What shapes a nanobody's fit to a DUF5333 protein

The target is a DUF5333 domain-containing protein from Rhodobacterales: MTSTLMTSARMSLAALLLGAPAYATTLADDAVVFDSMVQSVVVTEVVGGCPAISVNQRRMNRLTKKMMKQISRSGYSTGQIMLLRDEAYLARIAVAADEFYRANGVVEKNESALCALGKSEIAGRTPIGKLLQE

The starting binder is a nanobody of 120 residues: DVQLVESGGGLVQAGGSLGLSCAASGTNINKLVMGWYRQAPGKQREMVATSLMGGIIIYADSAKGRFTISRDNAKNTVYLQMNSLKPEDTAVYYCNYVTIAGGNKIVEYWGQGTQVTVSS

Modelled complex:
């Protein structure tokens, strides 16, 4: 008697298909765009809060081009692109930025904390650090 | 708290150009969205151009190819360059900022508006 495993292995292909999320069919689910937006938020806050740190404009321009290329290549509709203006999407960006600050020991976003963070990111040559310069 | 002040509106002949600016008072504002809307008499306010953090820019179809939005985060200022103006562009133009304030709270601000009148 072979194939008795067929009975226990035929569990619910329909449940897998029904539970599968759509691929990134909306801009709101695009990880390249989302991560780039979060990086831009952090960079803007560090530069705004730390006089010793400025944006690396050449690399920031490259990040923008990457995002726009991703949007263009993915074929998002105008309506999907307008979702980036939606309050719920922007709140997700704000939460992700806050999580980043907490993970890096930033409790209050004062000058001392933002300067220390920015210098650490630059020294570590992180994605955010590459967008900054002293 | 934060006040938005538009400037640069006025009268212009069809085919002409105007540059609008909108400055925010206050410091340390994380500007997720900076944008321009307009409202003609008897019509609903409509989006003209939106600049998101990270450099994503969205234009209304009526503005594409004629209008350019730009932002200067250091000056808390958003700009709208309007070229090839038409009488149908006549409206009050409002700037809009969406920011992160106090932790991760989303706050939206609107300017008082500036009149743009395009004569035929």
């Amino acid at each position: 008697m072979t194939s008795t495993l067929m009975t226990s292995a035929r569990m619910s292909l329909a449940a897998l298909l029904l539970g599968a999320p759509a691929y990134a069919t909306t801009l709101a689910d695009d990880a390249v765009v989302f991560d780039s937006m979060v990086q831009s938020v952090v960079v803007t806050e560090v530069v705004g809060g730390c006089p010793a740190i400025s944006v690396n404009q050449r690399r920031m321009n490259r990040l923008t081009k990457k995002m726009m290329k991703q949007i263009s290549r993915s074929g998002y509709s105008t309506g999907q692109i307008m979702l980036l203006r939606d309050e719920a999407y922007l709140a997700r960006i704000a939460v992700a930025a806050d999580e980043f600050y907490r993970a890096n020991g930033v409790v209050e976003k004062n000058e001392s904390a933002l300067c220390a963070l920015g210098k650490s990111e630059i020294a570590g040559r992180t994605p955010i650090g590459k967008l900054l310069q002293e | 708290d934060v006040q938005l002040v538009e400037s640069g509106g006025g009268l212009v002949q069809a085919g002409g150009s105007l540059g609008l600016s909108c400055a925010a008072s206050g410091t340390n504002i994380n500007k997720l969205v900076m944008g321009w809307y307009r409202q003609a008499p008897g019509k609903q306010r409509e989006m003209v151009a939106t600049s998101l953090m990270g450099g994503i820019i969205i234009y209304a179809d009526s503005a594409k190819g004629r209008f350019t939005i730009s932002r200067d985060n250091a000056k808390n200022t958003v700009y709208l360059q309007m070229n090839s103006l038409k009488p149908e562009d006549t409206a009050v133009y409002y700037c809009n900022y969406v920011t992160i304030a106090g932790g991760n709270k989303i706050v939206e601000y609107w300017g008082q508006g500036t009149q743009v009148t395009v004569s035929s």

The site is almost entirely helical. It includes nonpolar target residues such as M37, V41, M67, M82 and L90, along with the charged E45, R85 and D98. The nanobody meets it with all three CDR loops and part of its framework. Numbering is sequential along each chain, with no antibody scheme, and mutations always refer to the binder. All structures and binding effects here come from computation, not measurement.

Round 1. I100R changes a CDR3 isoleucine that rests against the target's A94. The model suggests that it leaves affinity much higher than before. The arginine keeps that contact, hydrogen bonds to the A94 backbone and forms salt bridges with the target's E45 and D98. Pairing with these acids probably outweighs having the target's positive K109 nearby. This variant becomes the running best.

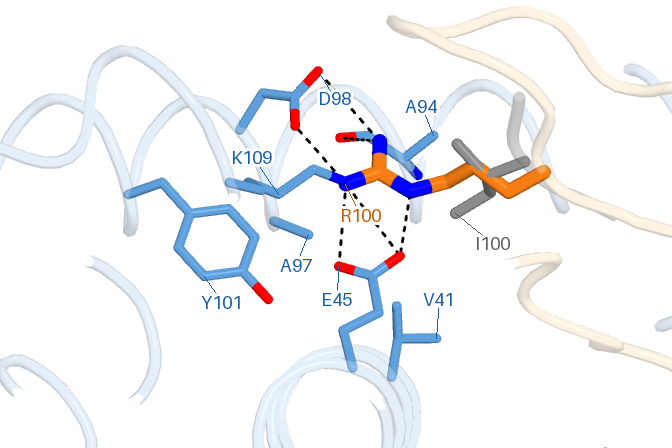
I100R near target residues E45, A94, D98 and K109, with the old side chain gray, the new one orange and the target's residues blue. Throughout, dashed lines are the polar contacts of just the one model drawn; a bond that most other predictions lack is treated as absent in the text.

Round 2. I56T replaces a CDR2 residue lying on the target's M67 and M68, while E108N removes a CDR3 acid paired with the target's R85. The predicted effect on affinity is strongly detrimental. The variant has no reliable modelled placement, so its contacts are unknown. Losing nonpolar surface, a charge pair or both could be responsible. Neither mutation is kept.

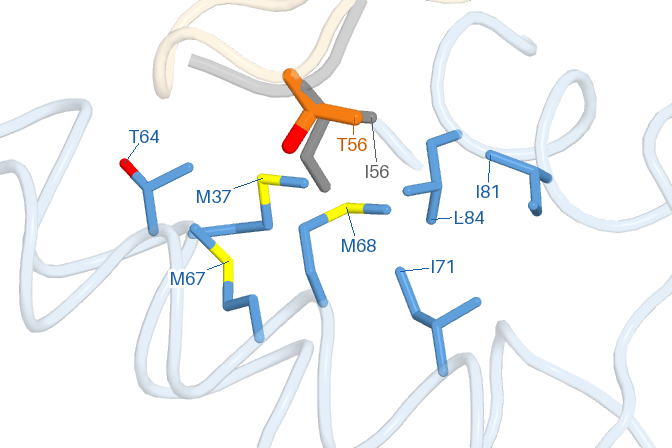
I56T, laid onto the earlier design's pose, near target residues M67, M68 and L84.

Round 3. M53L and G54L change neighbors in CDR2. M53 only grazes the target's M37 and V41, and G54 makes a backbone hydrogen bond to the target's T64. Under these mutations, the interface is predicted to become stronger. L53 settles onto M37 and V41, while L54 keeps the backbone bond and nestles among the target's S36, M37, S40, L63 and M67. Filling this largely nonpolar pocket is a likely reason, though the credit belongs to the pair. Both join the running best.

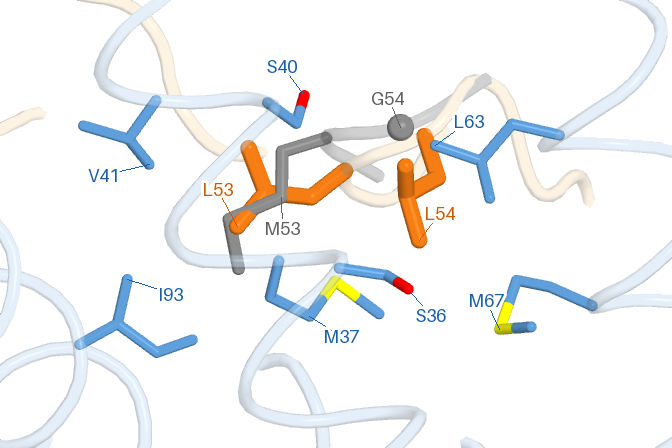
G54L and M53L among target residues S36, M37, S40, V41, L63 and M67.

Round 4. R100K, N104V and E108W all fall in CDR3. R100 bridges the target's E45 and D98, N104 lies on its A94 and V95, and E108 pairs with its R85. One would expect this variant to bind more weakly than the running best. K100 still pairs with E45 but loses D98 and the bond to the A94 backbone. V104 adds contact with D98, and W108 merely leans on R85. The extra nonpolar contact probably cannot repay the lost salt bridges, and the set is dropped.

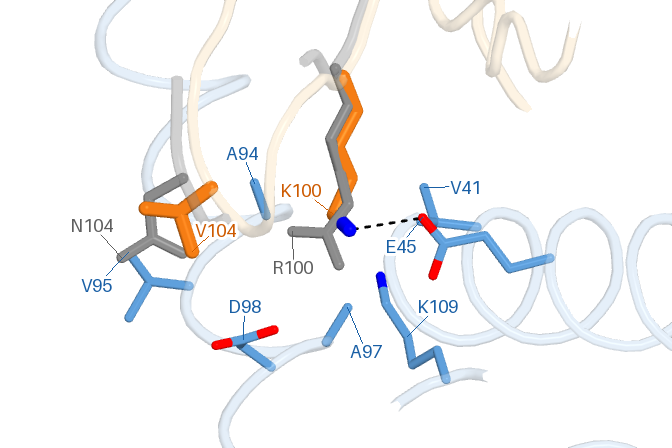
R100K and N104V near target residues V41, E45, A94, V95 and D98.

Round 5. V33Y, L54N and I106F alter one position in each CDR. V33 touches the target's R85, L54 fills the pocket by its M37 and L63, and I106 lies on its E87, L90 and A91. As a result of the three, predicted affinity decreases sharply. Both aromatic rings find new contacts, but the binder's L32 and V98 come off the target's L90. N54 retains only the target's M67 and the backbone bond to T64. Crowding by the rings and a poorly filled pocket may both contribute, and none is kept.

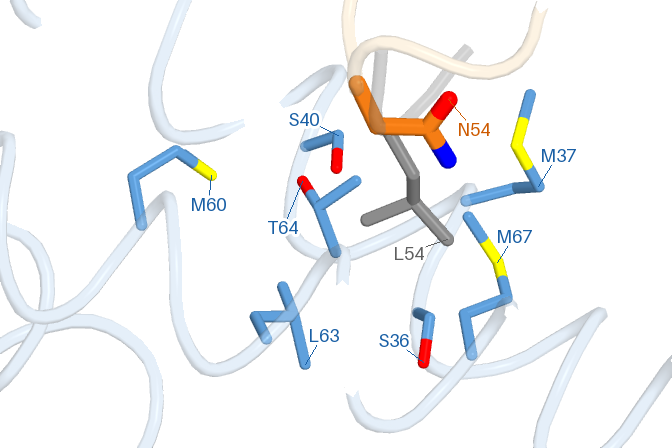
L54N near target residues S36, M37, S40, L63, T64 and M67.

Round 6. Y59K, G103Q and N104P come together. Y59 has no lasting contact with the target, G103 skims the target's A94 and D98, and N104 rests on A94 and V95. In this variant, the modelled interaction is greatly weakened. K59 stays clear of the target, and Q103 and P104 hardly reach it. These small local changes explain little, though trading away glycine and adding proline might distort CDR3. The running best stands.

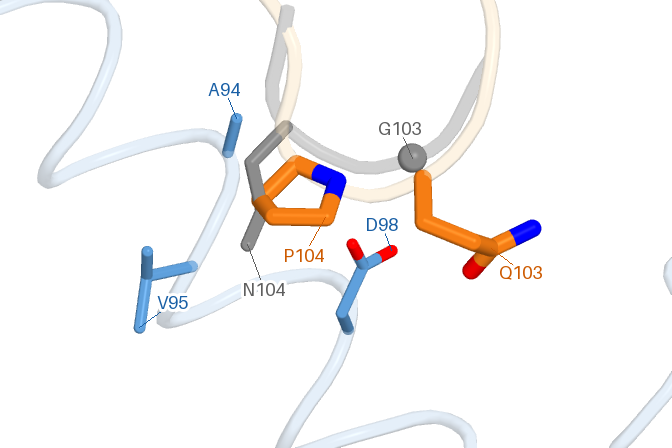
N104P and G103Q beside target residues A94, V95 and D98.

Round 7. I56L rearranges the branching of a side chain that now touches the target's M68. The model suggests that it leaves affinity lower than before. Leucine keeps M68 and reaches the target's I71, but the hydrogen bonds from binder L54 to target T64 and from binder R100 to target A94 disappear. The new shape may nudge the whole nanobody out of position, so isoleucine stays.

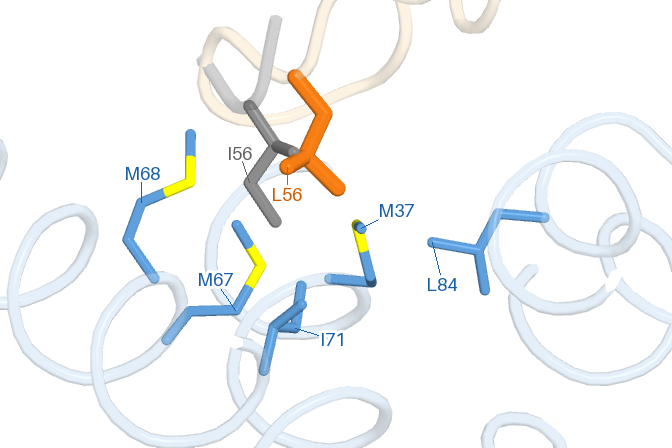
I56L near target residues M67, M68 and I71.

Round 8. L53R, Y59P and G103I replace a leucine on the target's M37 and V41, a tyrosine without stable target contact and a glycine at the rim of the site. The expected effect on affinity is severely detrimental. No dependable bound arrangement emerges. A charge on that nonpolar patch would plausibly be costly, but the other two mutations could also strain the backbone. All three are discarded.

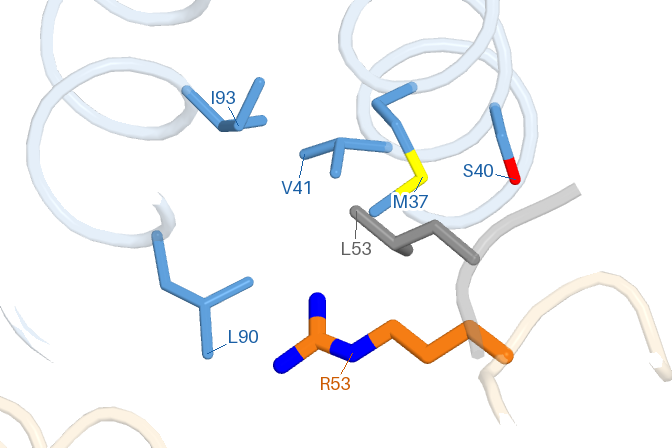
L53R near target residues M37, S40 and V41.

Round 9. L54H alone changes the leucine seated among the target's S36, M37, S40, L63 and M67. Under this mutation, the interface is predicted to become much weaker. Histidine keeps most of those neighbors and even hydrogen bonds to the S36 backbone, but it loses M37. Elsewhere, binder T50 leaves target M82 and binder L52 leaves target R85. A flat, polar ring seems to suit this pocket poorly despite the added bond. Leucine remains.

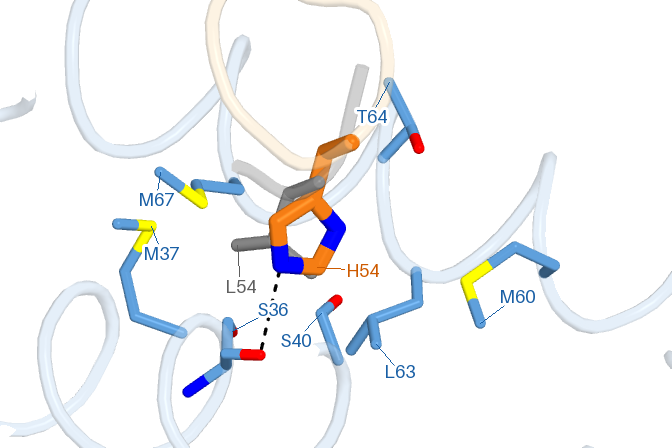
L54H among target residues S36, M37, S40, L63, T64 and M67.

Round 10. I58V, V98L and N104A adjust side-chain size. I58 lies on the target's I81 and M82, V98 on its L90, and N104 on its A94 and V95. One would expect this variant to bind more tightly than the running best. V58 keeps the same partners, L98 extends to the target's R85 while holding L90, and A104 only brushes the surface. The longer reach at 98 is a plausible cause, though no variant isolates it. All three are carried forward.

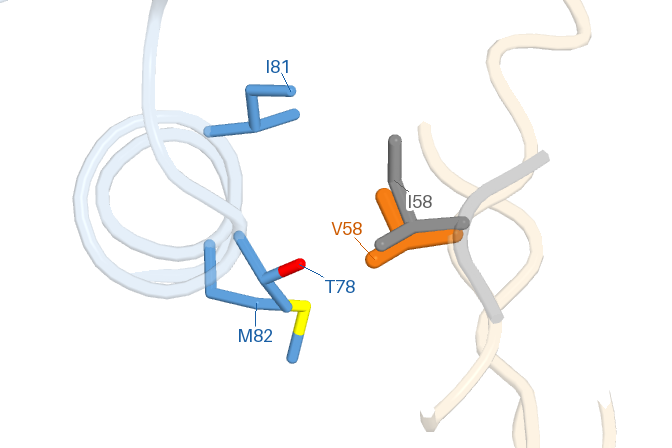
I58V beside target residues T78, I81 and M82.

Round 11. L52I, L53G and G103N are next. L52 contacts the target's L84 and R85, L53 covers its M37 and V41, and G103 lightly touches its A94 and D98. As a result of these mutations, computed affinity decreases. I52 trades R85 for M37, G53 makes little contact, and N103 remains peripheral. The binder's L54 also loses the target's M37 and M67. Removing the side chain at 53 may loosen this whole stretch of CDR2. The set is left behind.

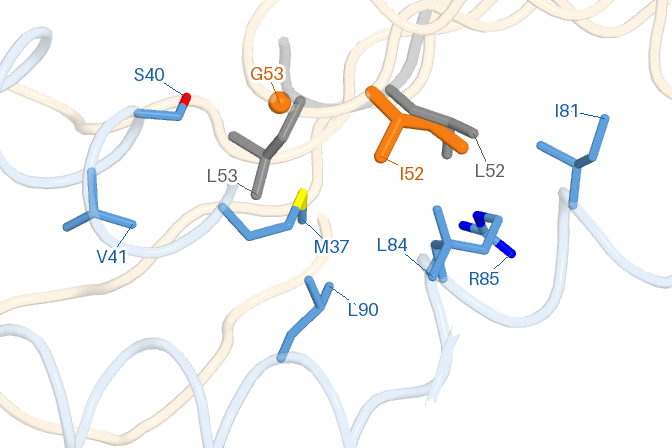
L52I and L53G near target residues M37, V41, L84 and R85.

Round 12. N96W replaces an asparagine that hydrogen bonds to the target's R85, and R100I restores the original residue in place of the arginine bridging the target's E45 and D98. In this variant, the predicted interaction is drastically weakened, with no trustworthy placement on the target. Round 1 implies that the reversal is costly in itself, so the tryptophan's share is unknown. Neither is kept.

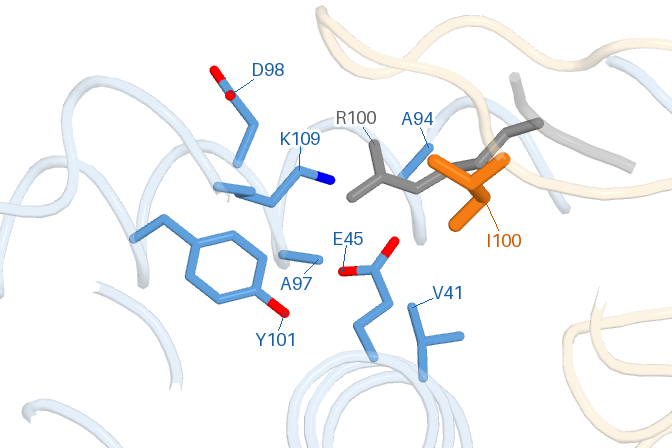
R100I near target residues E45, A94 and D98.

Round 13. L54S, N96K and G103Y change the pocket-filling leucine, the asparagine bonded to the target's R85 and the glycine near its D98. The model suggests that they leave affinity far lower than before, and it cannot settle on a bound structure. Serine would leave the pocket mostly empty and lysine would put a positive charge beside R85, but these explanations cannot be separated from any effect of the tyrosine. The running best is unchanged.

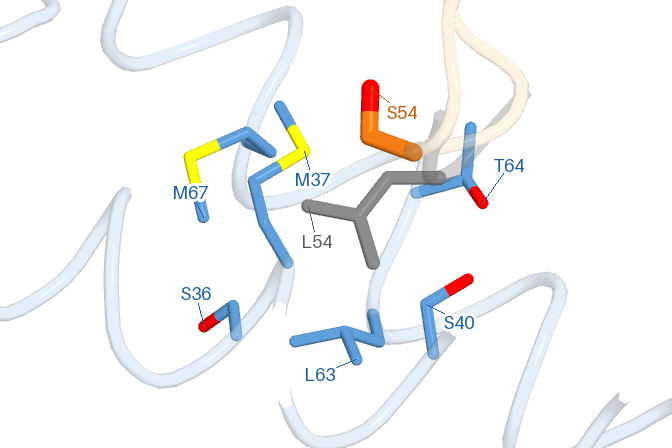
L54S, laid onto the earlier design's pose, near target residues S36, M37, L63 and M67.

Round 14. I57T and A104G alter residues that just graze the target, I57 at M68 and A104 around A94 and V95. Little or no effect on affinity is expected. Both replacements remain on the fringe. Binder G103 gains a backbone hydrogen bond to target D98, while binder N30 loses its bond to target E45. These shifts may offset each other, and the mutations are not adopted.

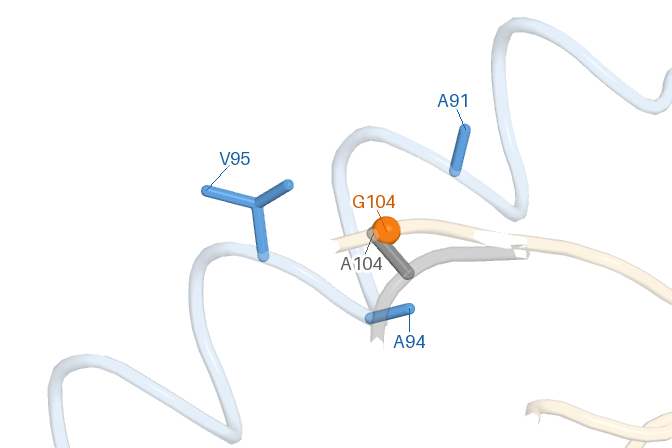
A104G beside target residues A91, A94 and V95.

Round 15. L32V shortens a CDR1 side chain that rests on the target's L90. Under this mutation, the modelled interface becomes weaker. Valine makes only glancing contact with the target's V41 and L90, and no other contact changes. The position probably needs leucine's length to reach the surface, so L32 stays.

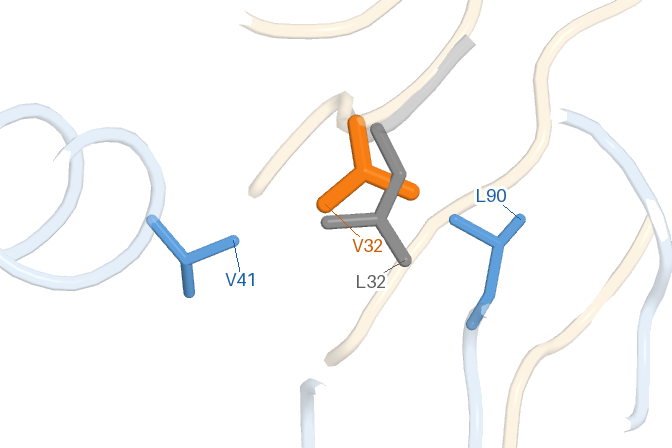
L32V near target residues V41 and L90.

Round 16. L53M and L54I swap the leucines around the target's M37, and R100E reverses the charge facing its E45 and D98. One would expect this variant to bind more weakly than the running best. M53 exchanges the target's V41 for I93, I54 loses the target's S40 and L63, and E100 sits close to both acids. Repulsion and a less complete fit in the pocket probably both count. None is retained.

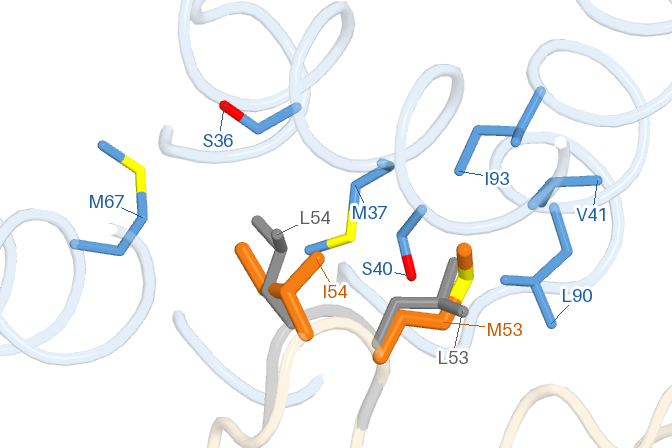
L54I and L53M among target residues S36, M37, S40, V41, M67 and I93.

Round 17. T50Y, I57A and L98Q replace a threonine on the target's M82, an isoleucine just reaching its M68 and a leucine on its R85 and L90. As a result, predicted affinity falls steeply. Y50 extends to R85, A57 has no persistent contact, and Q98 keeps L90 while bonding to the R85 backbone. The binder's N96 loses its own hydrogen bond to R85. Disturbing the arrangement around that arginine may be the cost, and the mutations are dropped.

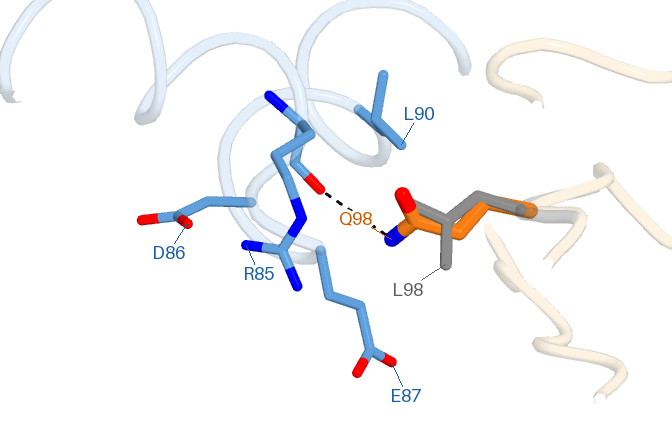
L98Q near target residues R85, E87 and L90.

The best design overall is the one from round 10, carrying M53L, G54L, I58V, V98L, I100R and N104A. It has a confidently modelled interface and is predicted to bind much more strongly than the starting nanobody.

Its sequence is: DVQLVESGGGLVQAGGSLGLSCAASGTNINKLVMGWYRQAPGKQREMVATSLLLGIIVYADSAKGRFTISRDNAKNTVYLQMNSLKPEDTAVYYCNYLTRAGGAKIVEYWGQGTQVTVSS

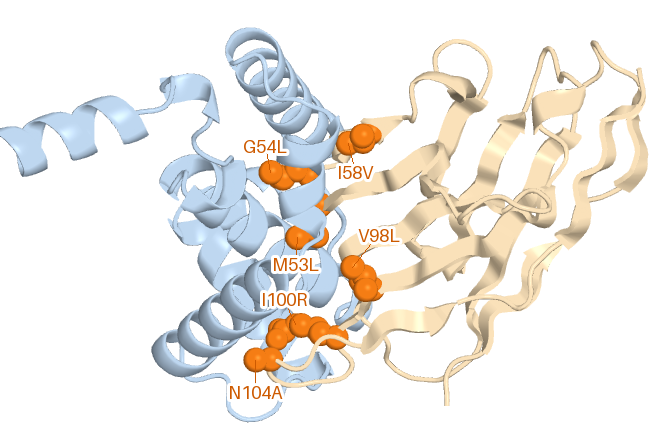
The whole final complex, with the target pale blue, the binder pale orange and the side chains that differ from the start shown as orange spheres.

For this target, the predictions favor arginine at binder position 100, where it can reach both E45 and D98 on the target. They favor leucine at 54 in the pocket lined by the target's M37, L63 and M67, with another leucine beside it at 53. Single mutations also support leucine over valine at 32, against the target's L90, and isoleucine over leucine at 56, against its M68.

The evidence elsewhere is less direct. In the favored design, the binder's Y37, N96 and E108 give the target's R85 polar partners, L98 and I106 cover its L90, and V58 lies on its I81 and M82. Binder positions 57 and 104 appear to tolerate the modest changes of round 14.

The predictions argue against polar or charged residues at 53 and 54, giving up the arginine at 100, and crowding R85 or removing its partners, although most of these changes were tried only in combination. Here, a new hydrogen bond or a wider contact appears to be worth little if it unsettles the fit around it.